The target is a phage tail fiber protein from Methylobacteriaceae.

Target sequence: MAGKSAFLENALLNYVKGVAFPAAPGGVFVALWNGDPLDDASGGTEVTKSIRDAGRVQATFGAIANKTISNSAIVDFGNSKGGTNVTHFALFSQQDGGNLLYTSPLTGGTQTINTTNPVSFPVGSLSITED

Starting binder, our first working design: SEEERRRFEREMERVLERLAEAVEREDFEEAKRLISILSEGLRRFPDRELSRKFNEIMEEARRKFGPERFVRLEPQ

Everything I describe today, the structures as well as the binding effects, is inferred by computation and has not been observed in an experiment.

Round one pairs two replacements, E40R and V71I. The E40R/V71I variant is predicted to show much weaker binding than the working design. Binder residue 40, on the second helix, has no steady contact with the target before or after. Residue 71 is in the binder's tail, the loop that ends the chain. Valine there packs on the target's I113 and V119 and pairs through its backbone with P118 and S120, and isoleucine does all of that too. Elsewhere, the backbone of E68 loses a hydrogen bond to the target's N117, while the backbone of L73 gains one to S125. These contacts don't account for so large a predicted drop. The working design stays as it was.

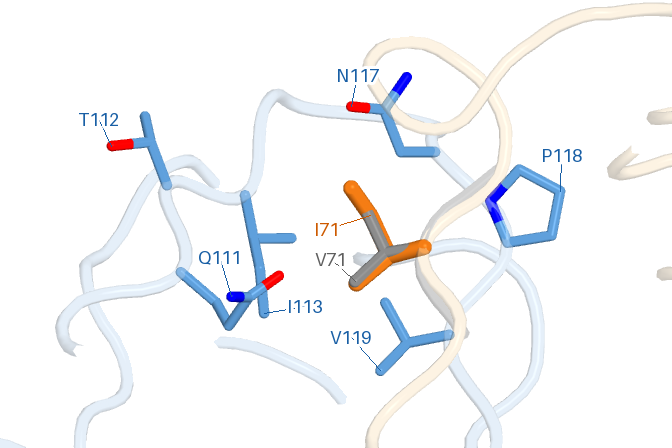
V71I in close-up, with the old side chain in gray, the new one in orange, and the target's Q111, T112, I113, N117, P118 and V119 in blue. Here and below, any dashes link polar atoms that lie close in one sampled model; only those that persist from model to model count as bonds in the text.

Round two makes four replacements: F28Y/S39D/R43V/F54Y. If F28Y/S39D/R43V/F54Y goes ahead, the working design will be by far the better binder of the target, or so the model expects. In the working design, S39 on helix two hydrogen-bonds to the target's D76, and F54 on helix three packs on I74 and D76. F28 only grazes N117, and R43 sits close to the target's R52, positive beside positive. For the variant, the model can't settle on a reliable arrangement. One likely problem is S39D, which sets a negative charge against the negative D76. The working design is unchanged.

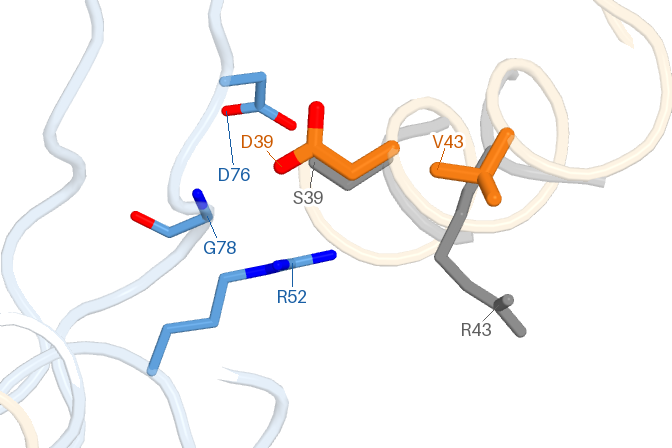
S39D and R43V, with the variant laid onto the earlier design's pose, near the target's R52, D76 and G78.

Round three: S36R/P46I/V71I/R72L. S36R/P46I/V71I/R72L, compared with the working design, is predicted to enhance affinity for the target by a large margin. On helix two, S36 made only slight contact with N79. R36 forms a salt bridge with the target's D76, packs on G78 and hydrogen-bonds to N79. In the loop after that helix, I46 brushes S72, where P46 had no steady contact. I71 keeps every contact of V71, and L72 still packs on P122 but gives up arginine's hydrogen bond to S120. K32 also shifts, and its side chain now bonds to the backbone of T116. The new charge pair with D76 is a plausible contributor, though the four changes came together. This variant becomes the working design, so from here on it carries R36, I46, I71 and L72.

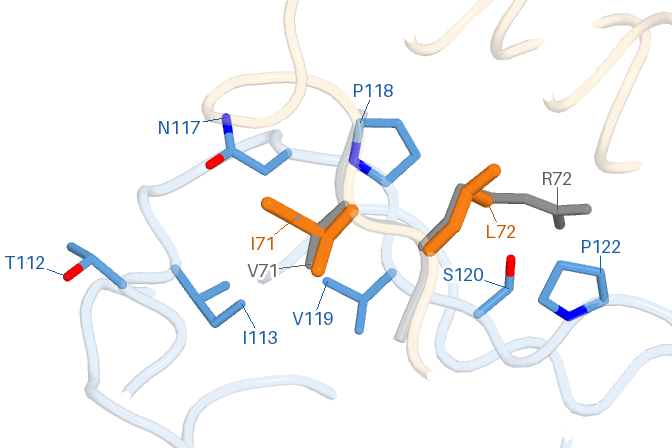
V71I and R72L beside the target's T112, I113, N117, P118, V119, S120 and P122.

Round four tries S51A/I71P. It seems that the S51A/I71P variant binds the target far less strongly than the working design, on the model's reckoning. S51, on helix three, packs on the target's V123. I71 packs on I113 and V119, and its backbone pairs with P118 and S120. No trustworthy pose comes out for the variant. Proline has no backbone N–H, so it is probably a poor fit at a position that relies on backbone pairing. We keep the working design.

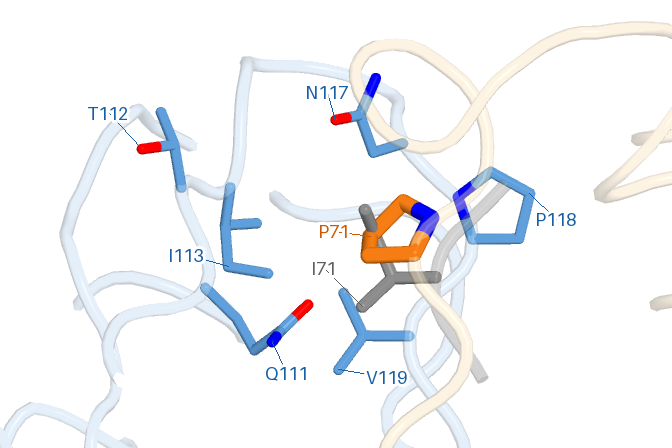
I71P, with the target's Q111, T112, I113, N117, P118 and V119.

Round five has four replacements, K32L/L73I/E74A/Q76P. What K32L/L73I/E74A/Q76P does, basically, is reduce binding, and the predicted loss is large. K32 packs on the target's N79 and P118, and its side chain bonds to the backbone of T116. L73 sits among L32, L106, V119, S120 and F121, with backbone bonds to S120 and S125. E74 and Q76 pair through their backbones with T107 and P105. The variant's placement is too uncertain to read. Here too a proline lands on a backbone-paired position, 76, which may be part of the trouble. The working design carries on.

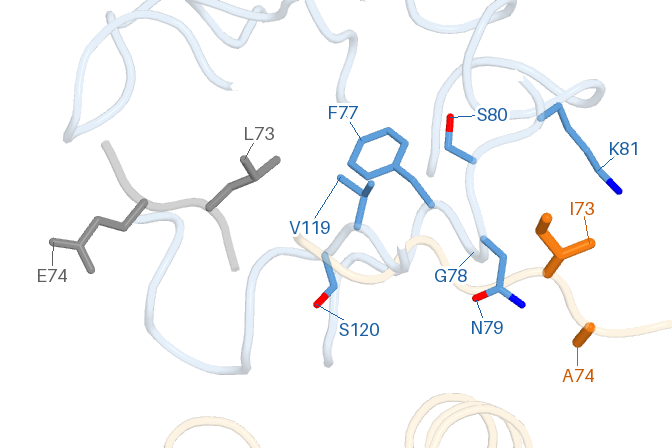
L73I and E74A, with the variant laid onto the earlier design's pose, near the target's F77, G78, N79, S80, K81, V119 and S120.

Round six is K32F/E68D. The thing to know about K32F/E68D is that it weakens the modelled interaction with the target, and severely. We've just met K32 and its bond to the backbone of T116. E68, at the start of the tail, touches the target's T112 and N117 only lightly. The variant has no dependable pose. Phenylalanine could still pack, but its side chain can't make lysine's hydrogen bond, which may be what hurts. The working design holds.

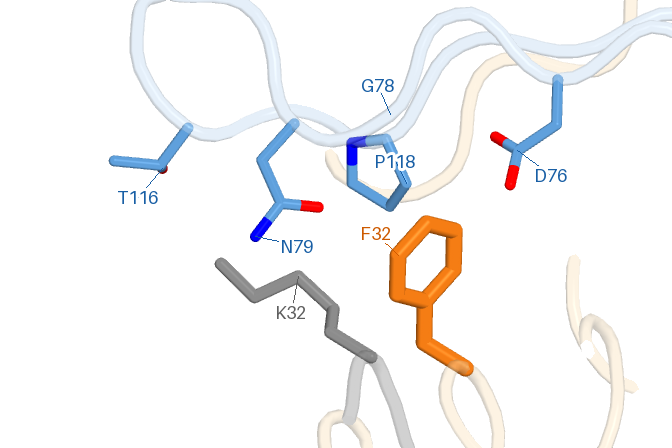
K32F, with the target's D76, G78, N79, T116 and P118.

Round seven: R43H/L72Q. The R43H/L72Q variant is expected to show far weaker binding than the working design. This time there is a pose to look at. R43 had no steady contact, whereas H43 packs on the target's R52 and V57 and hydrogen-bonds to the backbone of D76. Q72 still packs on P122, as L72 did. But R36 loses its salt bridge with D76 and its packing on G78. The new contacts at 43 may not repay the loss of that charge pair. The working design stays.

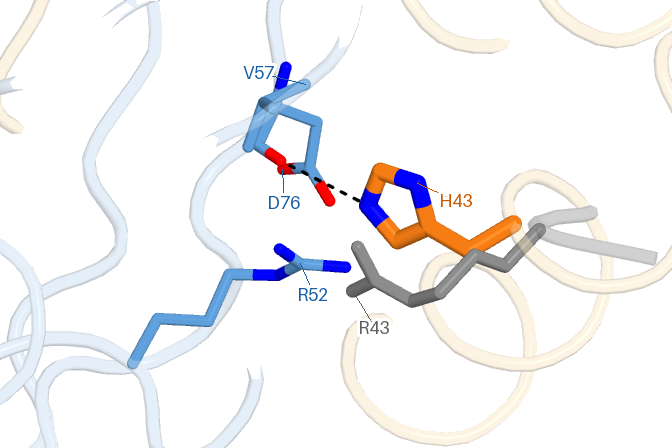
R43H, with the old binder laid onto the new pose, near the target's R52, V57 and D76.

Round eight brings S51G/F54Y/L73M/Q76E. If S51G/F54Y/L73M/Q76E goes ahead, the working design will be much the better binder of the target, according to the prediction. G51 loses the packing on V123. Y54 still packs on I74, and E76 keeps both its backbone pairing with P105 and its packing there. M73 reaches the target's V86, stops packing on S120, and keeps its backbone bonds to S120 and S125. R36 loses its hydrogen bond to N79. Most of the interface survives, so the contacts alone don't explain the size of the drop. Nothing is carried forward.

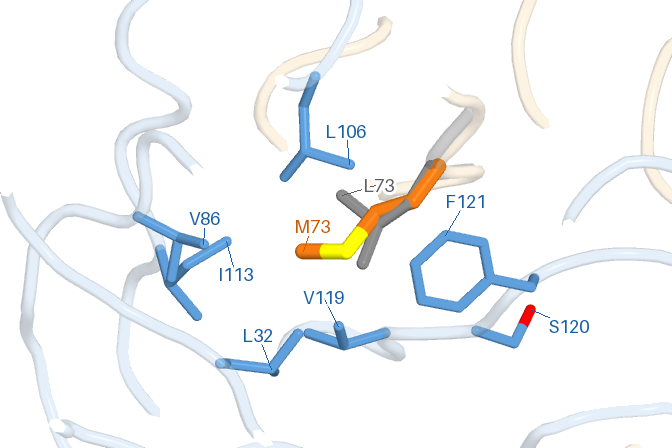
L73M among the target's L32, V86, L106, I113, V119, S120 and F121.

Round nine is R69H/I71T/L73Q/P75Y, all in the tail. R69H/I71T/L73Q/P75Y, compared with the working design, is predicted to reduce affinity for the target greatly. R69 just touches N117 and P118. I71 and L73 supply greasy packing and backbone pairing, and P75 packs on the target's F89 and L126, with a backbone bond to T107. The model finds no convincing pose for the variant. Glutamine at 73 puts a polar group where leucine meets mostly greasy neighbors, a likely cost. The working design remains.

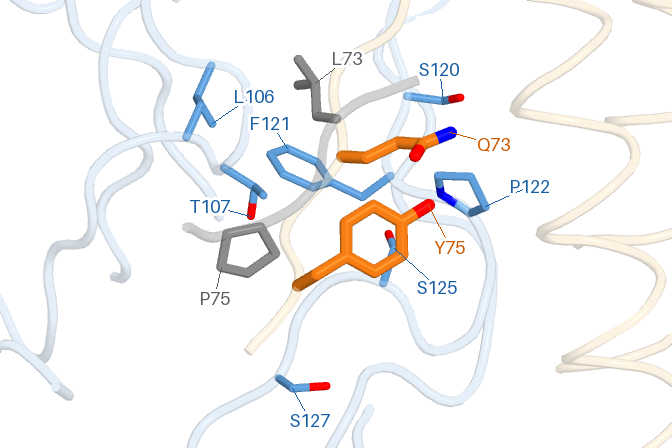
L73Q and P75Y, with the target's L106, T107, S120, F121, P122, S125 and S127.

Round ten: S39I/N55H/L73Q/E74S. It seems that the S39I/N55H/L73Q/E74S variant binds the target far less strongly than the working design, again as a prediction. S39 hydrogen-bonds to D76 and packs on it. N55, on helix three, uses its side chain to bond to the backbone of V123. L73 fills its greasy site, and E74 pairs with T107. Once these change, the binder's placement is unresolved. Isoleucine can't replace serine's hydrogen bond to D76, which may contribute. The working design is kept.

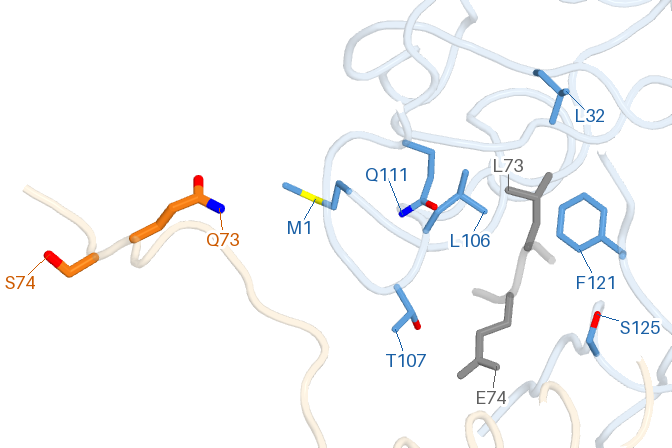
L73Q and E74S, with the variant laid onto the earlier design's pose, near the target's M1, L32, L106, T107, Q111, F121 and S125.

Round eleven, R69Q/E74H. What R69Q/E74H does, basically, is reduce binding; the predicted loss is clear, though not among the large ones. Q69 keeps the light touch on N117 and P118. H74 keeps the backbone pairing with T107 and adds another backbone bond to it, but its packing moves from T107 to P122. On paper that looks like a fair exchange, and the contacts don't tell us why it comes out as a loss. The working design stands.

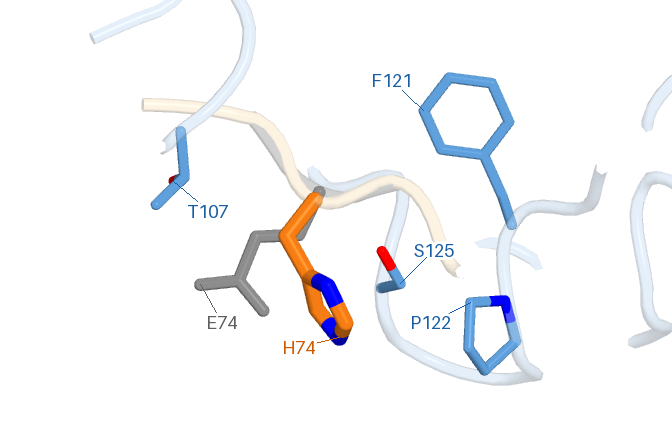
E74H, with the target's T107, F121, P122 and S125.

Round twelve, R36N/S51F. The thing to know about R36N/S51F is that it weakens the interaction with the target, by a wide margin in the prediction. R36 holds the salt bridge with D76, the packing on G78 and the hydrogen bond to N79. S51 packs on V123. The variant's pose can't be relied on. Asparagine is neutral, so the salt bridge is necessarily gone, and that probably matters. The working design continues.

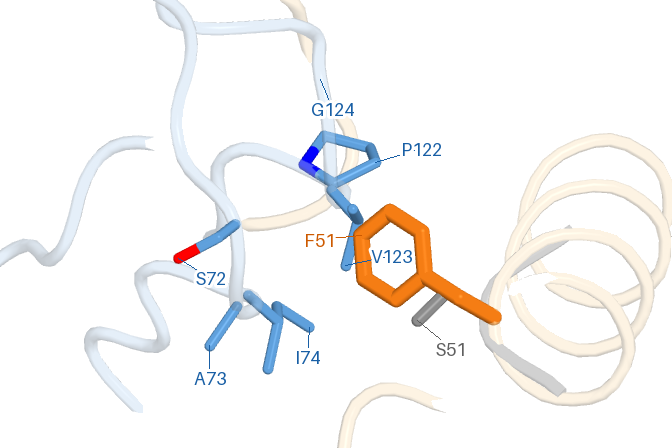
S51F, with the variant laid onto the earlier design's pose, near the target's S72, A73, I74, P122, V123 and G124.

Round thirteen: S39A/E68L/L72F/Q76S. The S39A/E68L/L72F/Q76S variant is predicted to show much weaker binding than the working design. The side chains at stake are S39 on D76, E68 lightly on T112 and N117, L72 on P122, and Q76 on P105, where its backbone also pairs. None of the replacements can be placed with confidence. Alanine has no group to hydrogen-bond to D76, one possible reason. The working design is untouched.

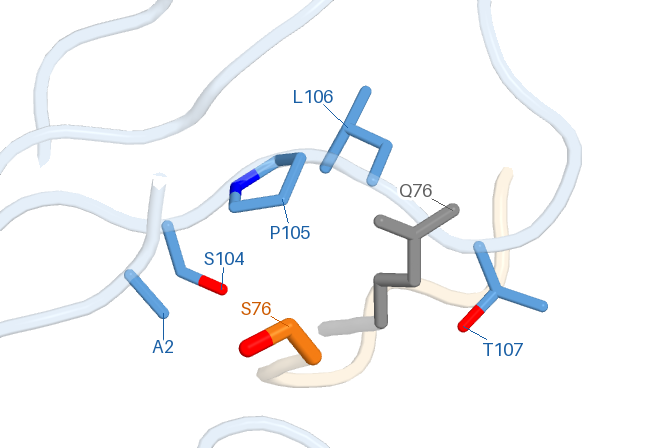
Q76S, with the target's A2, S104, P105, L106 and T107.

Round fourteen: N55Y/I71Y. If N55Y/I71Y goes ahead, the working design will be by a long way the better binder of the target, the model suggests. N55 gives up the side chain that bonds to V123's backbone, and I71 the one that packs on I113 and V119. The variant yields no clear pose. Tyrosine is much larger than isoleucine and carries a polar hydroxyl, so it may not suit that greasy spot. The working design persists.

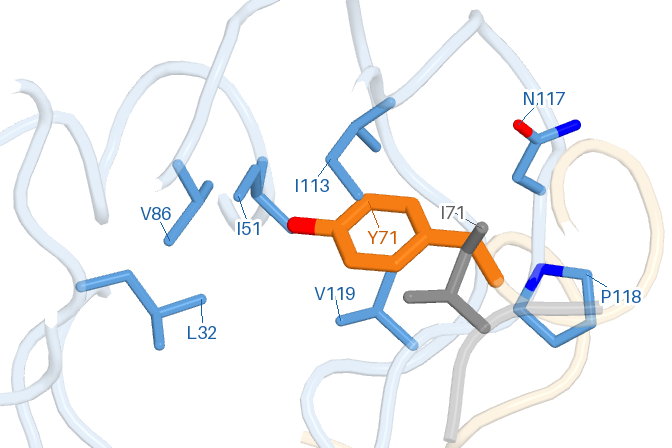
I71Y, with the variant laid onto the earlier design's pose, near the target's L32, I51, V86, I113, N117, P118 and V119.

Round fifteen: K64A/E68S/I71V/E74P. K64A/E68S/I71V/E74P, compared with the working design, is predicted to reduce affinity for the target substantially. K64, on helix three, has no steady contact, and E68 has only a light one. I71V restores the starting residue, which made the same contacts in the starting design. E74 pairs with T107 through its backbone. The model offers no firm pose. E74P is a reasonable suspect, since proline lacks the backbone N–H. The working design is retained.

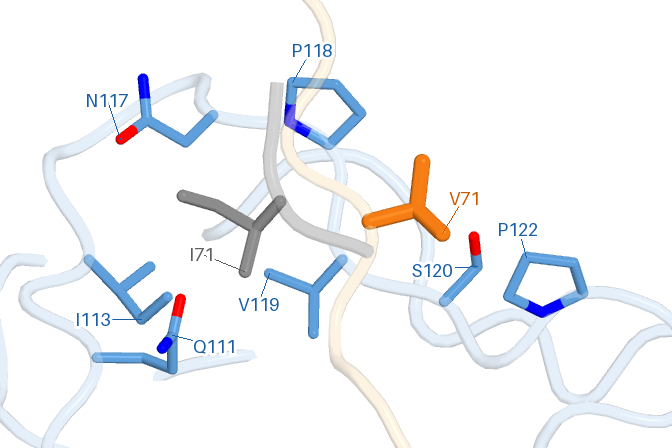
I71V, with the target's Q111, I113, N117, P118, V119, S120 and P122.

Round sixteen: F28H/I71L/L72T/L73E. It seems that the F28H/I71L/L72T/L73E variant binds the target far less strongly than the working design, by the model's estimate. F28 now packs on P118, I71 on I113 and V119, L72 on P122, and L73 in its greasy site. With all four replaced, the pose is lost. Glutamate at 73 would place a negative charge among mostly greasy residues, which is probably costly. We stay with the working design.

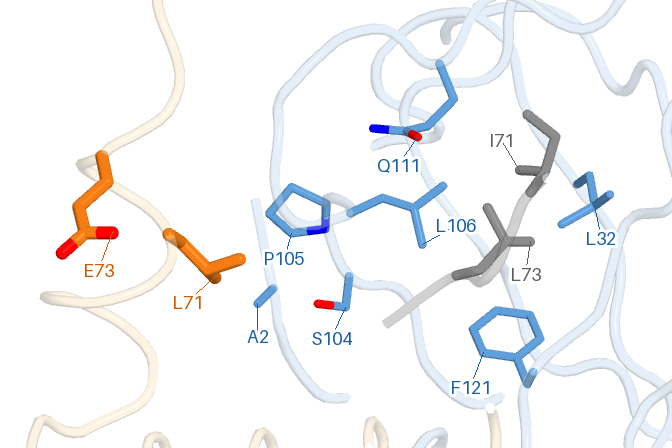
I71L and L73E, with the variant laid onto the earlier design's pose, near the target's A2, L32, S104, P105, L106, Q111 and F121.

Round seventeen: F54M/E68T. What F54M/E68T does, basically, is cut binding sharply, in the prediction. F54 packs on the target's I74, and E68 makes its usual light contact. Methionine is greasy too, though without the aromatic ring, and no sound pose emerges. Two such modest contacts don't explain a drop this large. The working design is the same.

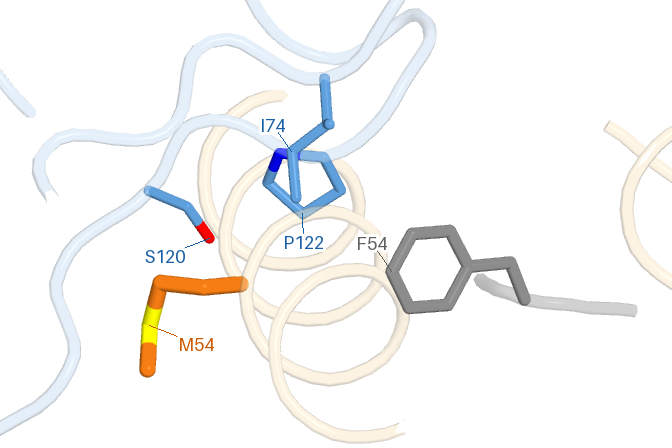
F54M, with the variant laid onto the earlier design's pose, near the target's I74, S120 and P122.

Round eighteen: K32Y/R43D/L72K/L73F. The thing to know about K32Y/R43D/L72K/L73F is that it weakens the interaction with the target, and the modelled effect is large. Position 32 loses the lysine that reaches T116's backbone, 72 the leucine that packs on P122, and 73 the leucine in its greasy site. R43 had no steady contact to lose. The variant can't be placed reliably. Phenylalanine is greasy but bulkier than leucine, so it may crowd the site at 73. The working design goes on.

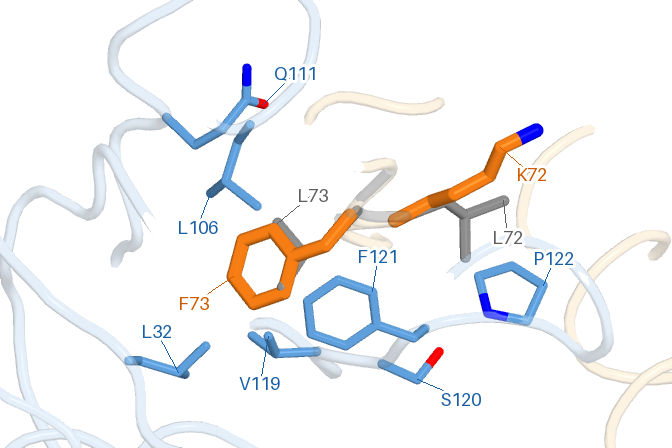
L73F and L72K, with the target's L32, L106, Q111, V119, S120, F121 and P122.

Round nineteen: R14A/R43T. The R14A/R43T variant is predicted to show stronger binding than the working design, a clear gain though not a huge one. Residue 14, on helix one, has no steady contact with the target either way. At 43, arginine had none, while threonine packs on the target's A73. The smaller, uncharged side chain may simply settle better there, although the two changes weren't separated. This variant becomes the working design.

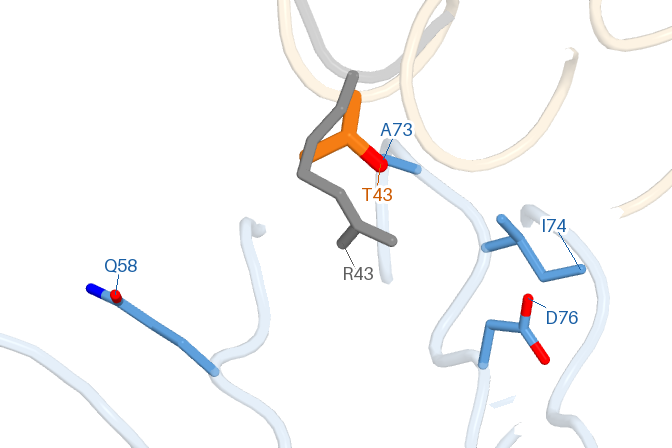
R43T, with the target's Q58, A73, I74 and D76.

That is also the best design overall, predicted to bind far better than the start. It differs by R14A, S36R, R43T, P46I, V71I and R72L.

Final sequence: SEEERRRFEREMEAVLERLAEAVEREDFEEAKRLIRILSEGLTRFIDRELSRKFNEIMEEARRKFGPERFILLEPQ

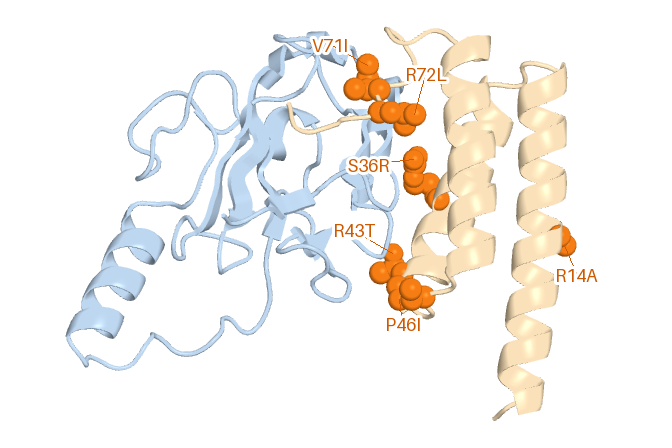
The whole final complex, with the target in pale blue, the binder in pale orange, and the side chains that differ from the start as orange spheres.

So what does this target want from a binder? The predictions favor a tail that pairs by backbone, at 71, 73, 74 and 76, with the target's stretches around T107 and P118 to S120. Within it, they favor leucine at 73, where isoleucine, methionine, phenylalanine, glutamine and glutamate all appeared in losing sets. Position 71 wants a greasy side chain, and isoleucine is the one carried forward, though its edge over valine is unproven. Leucine suits 72, against P122, and proline stays at 75. Prolines at 71, 74 and 76 are best avoided.

On helix two, the predictions favor lysine at 32 for T116, arginine at 36 for D76, and serine at 39, also for D76. A negative charge facing D76 looks unwise. Threonine is the choice at 43, but valine fell in a losing set, so being small and uncharged is no guarantee. On helix three, keep serine at 51, phenylalanine at 54 and asparagine at 55, since every replacement tried there sat in a losing set.

Remember, though, that every round changed at least two residues, so these are preferences drawn from combinations, and no single replacement has been shown to act alone.